# Reading the interface of a nanobody designed against alkyl hydroperoxide reductase

The target was an alkyl hydroperoxide reductase from Endozoicomonas, possibly a single domain of it: MRRFISYPVMGLVLAAMLSACSQSEFTDSSGKGVNLNDDQGRWLALNIWADWCDPCREEIPELNAVYQSDAIRVLGYDFDNSQGAELDNKIAKLAIGFPVVTSSPIDNLKTQTPQVLPATFIINPQGQLVETLYGPQTQNTIEQVIRKQQKKVTVGG

The starting binder was a nanobody (VHH) of 121 residues: QVQLVESGGGLVQAGGSLRLSCAASGFTLSEYSTHWYRQAPGKEREWVAAIFASNGGTHYADSVKGRFTISRDNAKNTVYLQMNSLKPEDTAVYYCNVKRLNPEFRVTQYWGQGTQVTVSA

Predicted starting complex, target first:
Amino acid sequence: MRRFISYPVMGLVLAAMLSACSQSEFTDSSGKGVNLNDDQGRWLALNIWADWCDPCREEIPELNAVYQSDAIRVLGYDFDNSQGAELDNKIAKLAIGFPVVTSSPIDNLKTQTPQVLPATFIINPQGQLVETLYGPQTQNTIEQVIRKQQKKVTVGG
Amino acid sequence: QVQLVESGGGLVQAGGSLRLSCAASGFTLSEYSTHWYRQAPGKEREWVAAIFASNGGTHYADSVKGRFTISRDNAKNTVYLQMNSLKPEDTAVYYCNVKRLNPEFRVTQYWGQGTQVTVSA
């Protein structure tokens, strides 16, 4: 009787493979994973800001209101690509109430670094950039742009 | 013609002091936020200090707080970085950078050429 099947090696290989499949596109400043796409079908406003940028600072309350509505996702990115404690100090000082990603979204969005600040990327639920808004925005202007983009998808694609 | 020129670098022993200058010509420096960056050999450039145009507020990296002081002299169109209690770890090329938005929110920035600071043990 020499037919004992050994399966312990296959089980270990499968467990190792499963642990490698859960990495997000970005990490926010709190260490949480973030993706540009959204399984719940929400649109995303991704705001490029700087702490030395006066109109960026003036717009933050409007972006916080958009974020708090929970109808539209909001992410930030520091134009100066600050990290760690420097980034945390800027977020606190500007009273940013929405998540801030710690790596540049430019390559993922297949676009270029904006030459105007603030700049707001409008991103569909599939994670694709569909419009860039230049200069300070309000909650109303962001919501109107997204409604207009949603009409384009439902009427003619 | 726009220029941004750093000066005041050199060789100094640990515990010593240097004052870097960033002199602007062709534009008014007080309309810009001024930043100091540094880059050591084989390392990425790191931010050091800033003085903001809008409120004159000063900001420092944790590694230099209490040792470095940034200031601006509007009459000389010059920003200074006073560096005290220097350590070998402060050895780098120091760059001046200025940033602002023009009236149409376009980012305008200029870089200097850099000045070498070497701190010997």

The site centered on a target loop bearing D51, W52 and C53, which led into a helix with D54, P55 and R57. Neighboring loops supplied F79 and D80, Q115 to L117, and G135 and P136. A helical stretch added A85, E86, N89 and K93.

At the start, the binder's CDR3 packed against target W52 through K99, L101 and V107, and its backbone hydrogen-bonded to target Q115 and L117. In CDR2, binder F52 lay against target D51 and W52, while H59 hydrogen-bonded to target K93. Framework residue W47 rested on target E86. Numbering runs sequentially along each chain rather than following an antibody scheme.

All structures and effects here came from comparing computed models, and none was measured. Each mutant was made from, and judged against, the best design up to that point, called the parent.

## 1. F105G

Once F105G was in the sequence, predicted affinity was higher. The binder's phenylalanine, in CDR3, had packed against target P55 and P136 while its backbone hydrogen-bonded to that of L117. Glycine gave up the packing but kept the bond, which needs no side chain.

The contacts did not explain the gain, although glycine's flexibility may have let the loop settle more comfortably. This mutant became the parent.

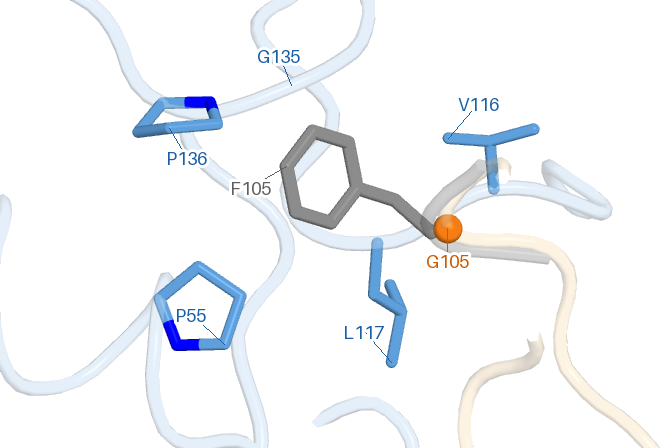
F105G beside target P55, V116, L117, G135 and P136, with the old side chain in gray, the new in orange and target residues in blue. Throughout, dashed lines are the polar contacts of just the one model drawn; the discussion ignores those that don't recur across predictions.

## 2. V107L

Carrying V107L, the binder was predicted to bind far more weakly than the parent. The CDR3 valine had sat against target W52, F79 and L117, with a backbone hydrogen bond to Q115. The leucine mutant could not be placed reliably on the target, so there were no new contacts to read.

Leucine is also hydrophobic, but it reaches farther and branches later. That shape may have been hard to accommodate in this version of the loop, with L101 and G105. The parent was kept.

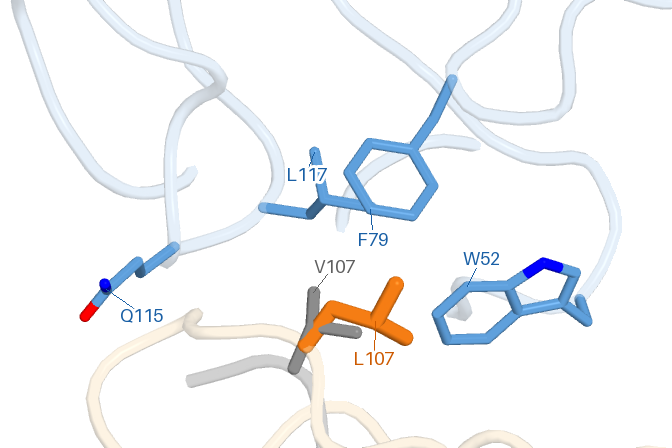
V107L laid onto the parent's pose, with target W52, F79, Q115 and L117.

## 3. L101V, G105Y and V107L

Swapping in L101V, G105Y and V107L together made the binder a stronger predicted partner for the target. The shorter V101 stayed on target W52 and C53 but let go of P55. Y105 covered target P55, G135 and P136 and kept the backbone bond to L117. L107 retained target W52, F79 and the backbone bond to Q115, though it no longer packed on L117. Binder R106 also lost a hydrogen bond to target Q115.

The leucine that had been so costly alone was now part of an improvement. Perhaps the smaller residue at 101 made room around target W52, or the tyrosine steadied the loop, since aromatic rings stack well on prolines. No single mutation could be credited, and all three passed into the new parent.

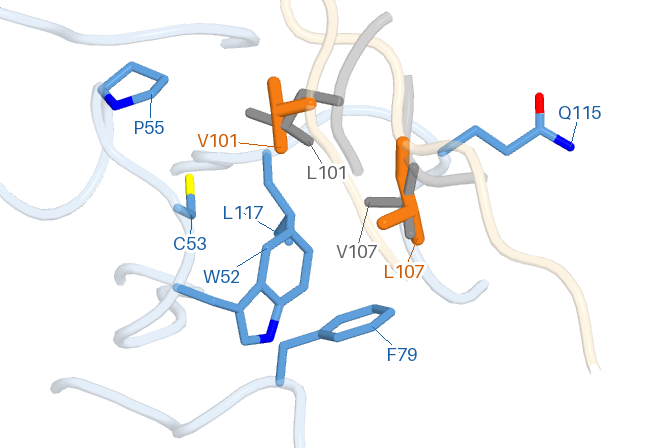
V107L and L101V among target W52, C53, P55, F79, Q115 and L117.

## 4. Y105S

With Y105S in place, predicted affinity fell steeply. The binder lost the ring that had covered target P55, G135 and P136, and no dependable binding arrangement emerged.

Serine keeps a hydroxyl but offers little surface for packing. Since glycine had served here earlier, a ring was not a universal requirement. The loop may have come to rely on it once V101 and L107 were present. Y105 stayed.

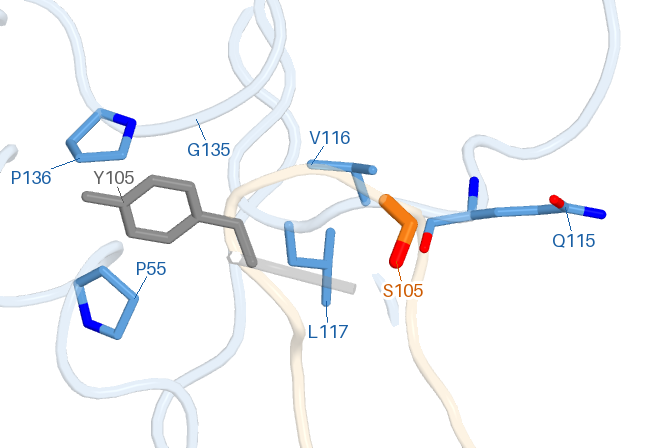
Y105S laid onto the parent's pose, near target P55, Q115, V116, L117, G135 and P136.

## 5. P103S

Bearing P103S, the binder showed better predicted binding than the parent. Neither proline nor serine at this CDR3 position made a lasting contact with the target, so the contacts offered no explanation.

Proline restricts the backbone, and releasing it may have helped the binder's V101 and Y105 settle on either side. S103 was carried forward in the new parent.

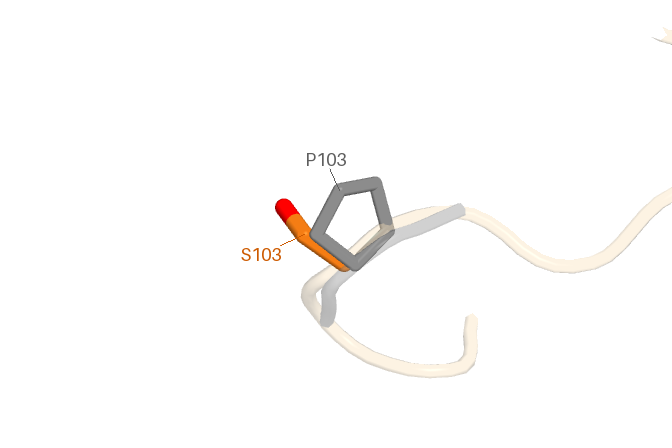
P103S, with no target residue close enough to be drawn.

## 6. S54T, Y105K and L107E

Introducing S54T, Y105K and L107E left a far weaker predicted binder, whose position on the target was uncertain. In the parent, CDR2 residue S54 had hydrogen-bonded to target D54, Y105 had covered the two target prolines, and L107 had packed against target W52 and F79.

Threonine kept a hydroxyl, but the other mutations put charges where the binder had met largely nonpolar surfaces. Burying a charge without a partner is costly, which was a plausible cause, though the three effects could not be separated. None was kept.

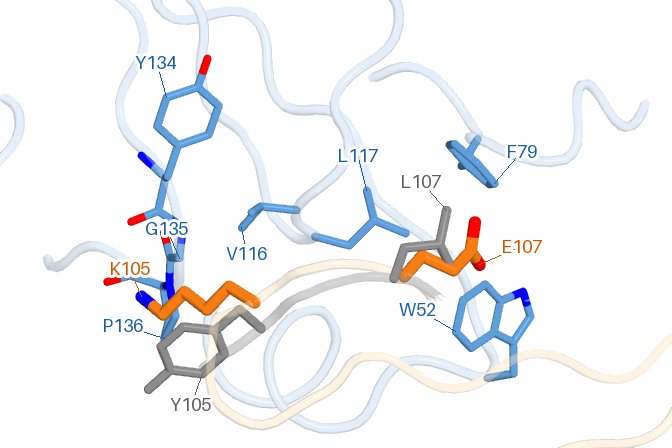
Y105K and L107E laid onto the parent's pose, with target W52, F79, V116, L117, Y134, G135 and P136.

## 7. Y105D

Once Y105D was present, predicted affinity was much lower, and the model found no convincing placement for the binder. Target P55, G135 and P136, which the tyrosine had covered, offer no positive charge to an aspartate. A short, strongly hydrated side chain probably could not replace the ring's packing. The parent was unchanged.

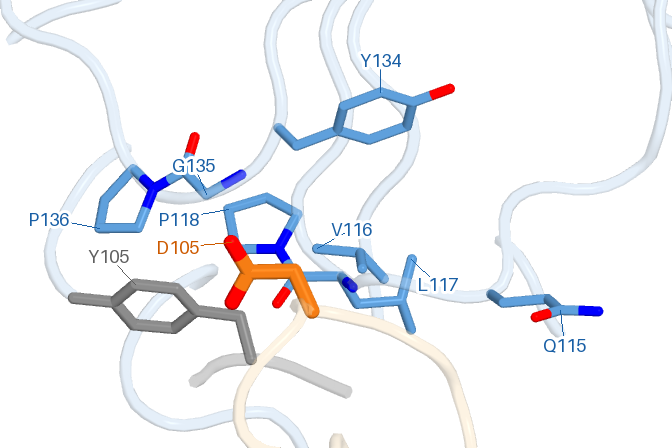
Y105D laid onto the parent's pose, near target Q115, V116, L117, P118, Y134, G135 and P136.

## 8. K99A

Carrying K99A, the binder was severely impaired in predicted binding. In the parent, this CDR3 lysine did two jobs: it packed against target W52 and formed a salt bridge with target D80. Its long hydrocarbon chain and charged tip suit an aromatic ring beside an acid.

Alanine has neither the reach nor the charge, and the mutant could not be positioned with confidence. It was unclear from this mutant which loss mattered more. K99 was retained.

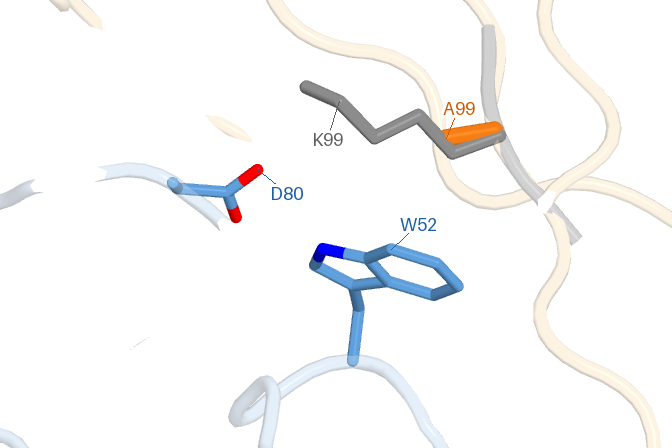
K99A laid onto the parent's pose, with target W52 and D80.

## 9. Y105R

Swapping in Y105R made the binder much weaker in the prediction, again without a trustworthy pose. Arginine is large and has a flat end, but it is also flexible and charged.

Taken with serine and aspartate, this suggested that neither bulk nor a charge of either sign could stand in for tyrosine against target P55, G135 and P136 in this loop. The parent stood.

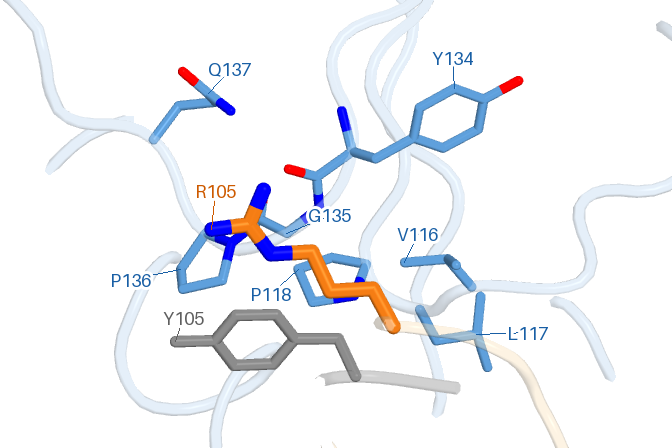
Y105R laid onto the parent's pose, near target V116, L117, P118, Y134, G135, P136 and Q137.

## 10. K99T

With K99T in the sequence, predicted affinity dropped sharply. This time the contacts could be compared: threonine still packed against target W52, but the salt bridge to D80 was gone.

Touching the tryptophan was apparently not enough. Together with alanine, this pointed to the lysine's reach and charge as the likely source of its value. The mutation was discarded.

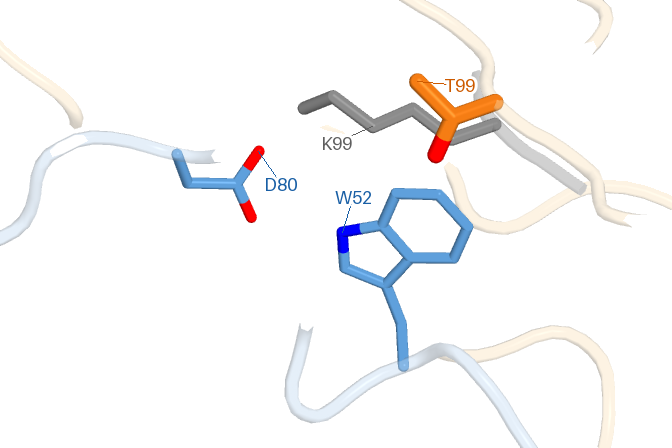
K99T beside target W52 and D80.

## 11. H59Y

Bearing H59Y, the binder was about level with the parent in predicted binding. The CDR2 histidine had hydrogen-bonded to target K93, whereas tyrosine packed against it.

A lysine offers both a polar tip and a hydrocarbon stem, so one kind of contact may have made up for the other. With no clear gain, H59 stayed.

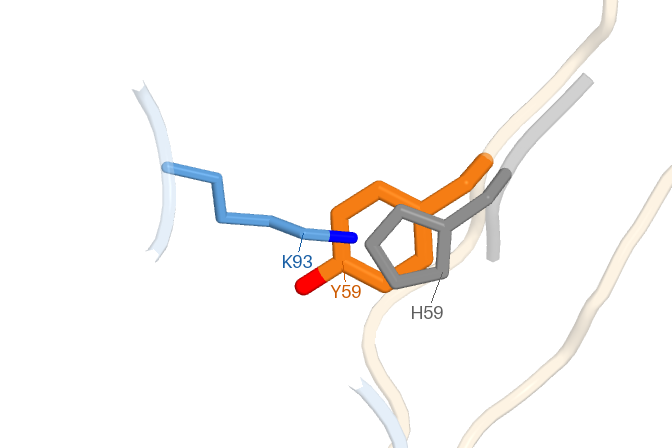
H59Y beside target K93.

## 12. F52H

Introducing F52H left the binder with far weaker predicted binding. Histidine at this CDR2 position still packed against target D51 and W52, as phenylalanine had, and binder K99 even gained contact with target F79.

The list of partners therefore did not account for the drop. Histidine's smaller, more polar ring may have made a poorer hydrophobic match for the tryptophan. The binder kept F52.

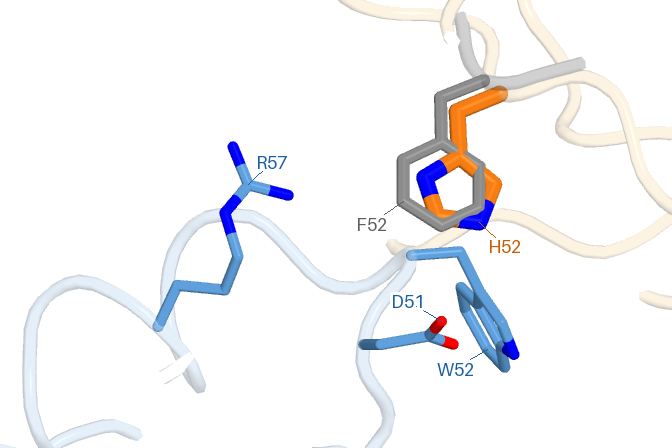
F52H with target D51, W52 and R57.

## 13. S54V, K99V and L107V

Once S54V, K99V and L107V were combined, predicted affinity was far lower and no reliable complex was obtained. Valine lacks both the hydroxyl with which binder S54 had bonded to target D54 and the charge with which K99 had paired with target D80. At 107, it shortened the side chain facing target W52 and F79.

The earlier mutants made the loss of K99 a likely culprit, and valine had been workable at 107 in the starting loop. Still, the blame could not be divided, and the parent was kept.

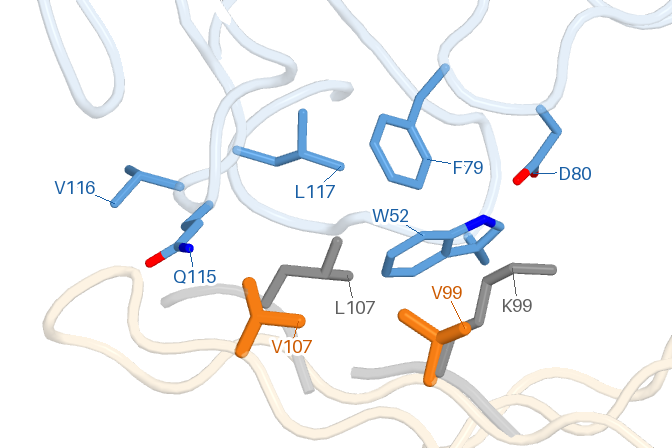
L107V and K99V laid onto the parent's pose, with target W52, F79, D80, Q115, V116 and L117.

## 14. H59Y, R106M and L107P

Carrying H59Y, R106M and L107P, the binder fell far below the parent in predicted binding. Y59 hydrogen-bonded to target K93 and packed against N89. M106, like the arginine before it, only grazed target Q115 and V116. P107 touched target W52 and L117 but lost F79 and the backbone bond to Q115. Farther away, binder H35 and F52 came off target W52, and binder S54 lost its bond to target D54.

Proline has no backbone NH to donate and constrains the chain, so it may have shifted the whole interface. H59Y had been about neutral alone, leaving proline the main suspect, although R106M was never tested separately. All three were set aside.

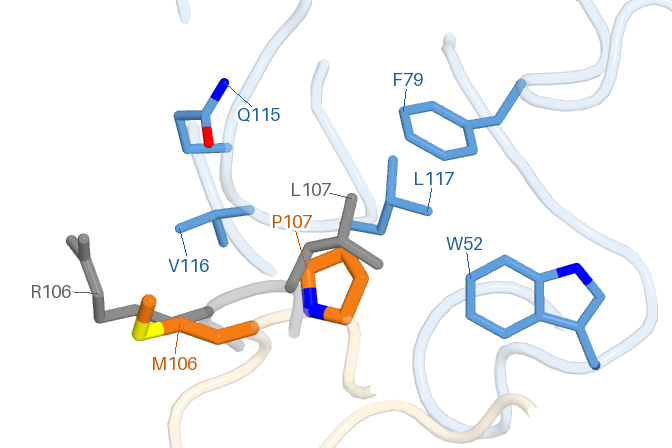
L107P and R106M with target W52, F79, Q115, V116 and L117.

## 15. S33N

Swapping in S33N made the binder a weaker predicted partner. Both serine and asparagine at this CDR1 position packed against target W52, so no lost contact explained the result. The larger amide may have fitted less well beside the ring. S33 remained.

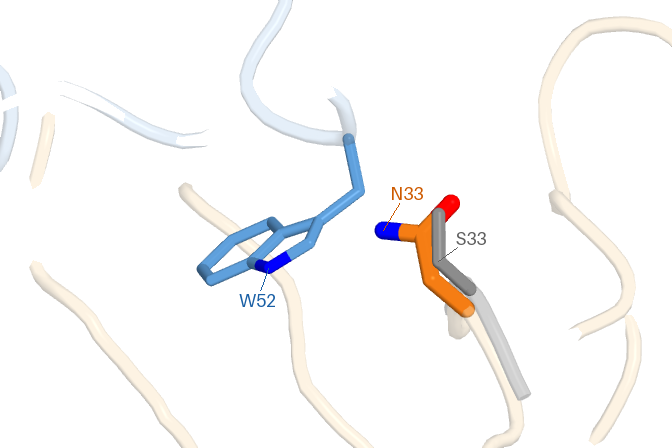
S33N beside target W52.

## What the target wants from a binder

The best design was mutant 5, which differed from the start by L101V, P103S, F105Y and V107L. Its interface was modelled with confidence, and its predicted binding was far better than that of the starting nanobody.

Its sequence was: QVQLVESGGGLVQAGGSLRLSCAASGFTLSEYSTHWYRQAPGKEREWVAAIFASNGGTHYADSVKGRFTISRDNAKNTVYLQMNSLKPEDTAVYYCNVKRVNSEYRLTQYWGQGTQVTVSA

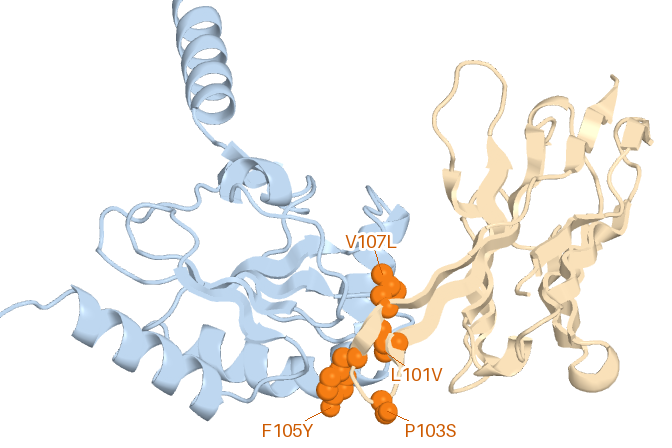
The final complex, with the target in pale blue, the binder in pale orange and side chains that differ from the start as orange spheres.

The predictions favored a binder that surrounded target W52, here with S33, H35, F52, K99, V101 and L107. Within that group they preferred a small residue at 33, a nonpolar aromatic ring at 52, and a lysine at 99 able to reach target D80. Aliphatic side chains suited 101 and 107, with tyrosine at 105 covering target P55, G135 and P136. These last three were best read as a set, since leucine at 107 fared so differently with different neighbors.

Every parent kept the backbone bonds from binder 105 and 107 to target L117 and Q115. Serine was favored over proline at 103, and position 59 accepted histidine or tyrosine beside target K93. The final design also set binder S54 against target D54 and W47 against target E86, though neither was tested alone.

In this final loop, the predictions argued against shortening K99, putting serine or a charge at 105, or using histidine at 52 or asparagine at 33. Proline and glutamate at 107 also looked best avoided, though that evidence came only from combined mutants.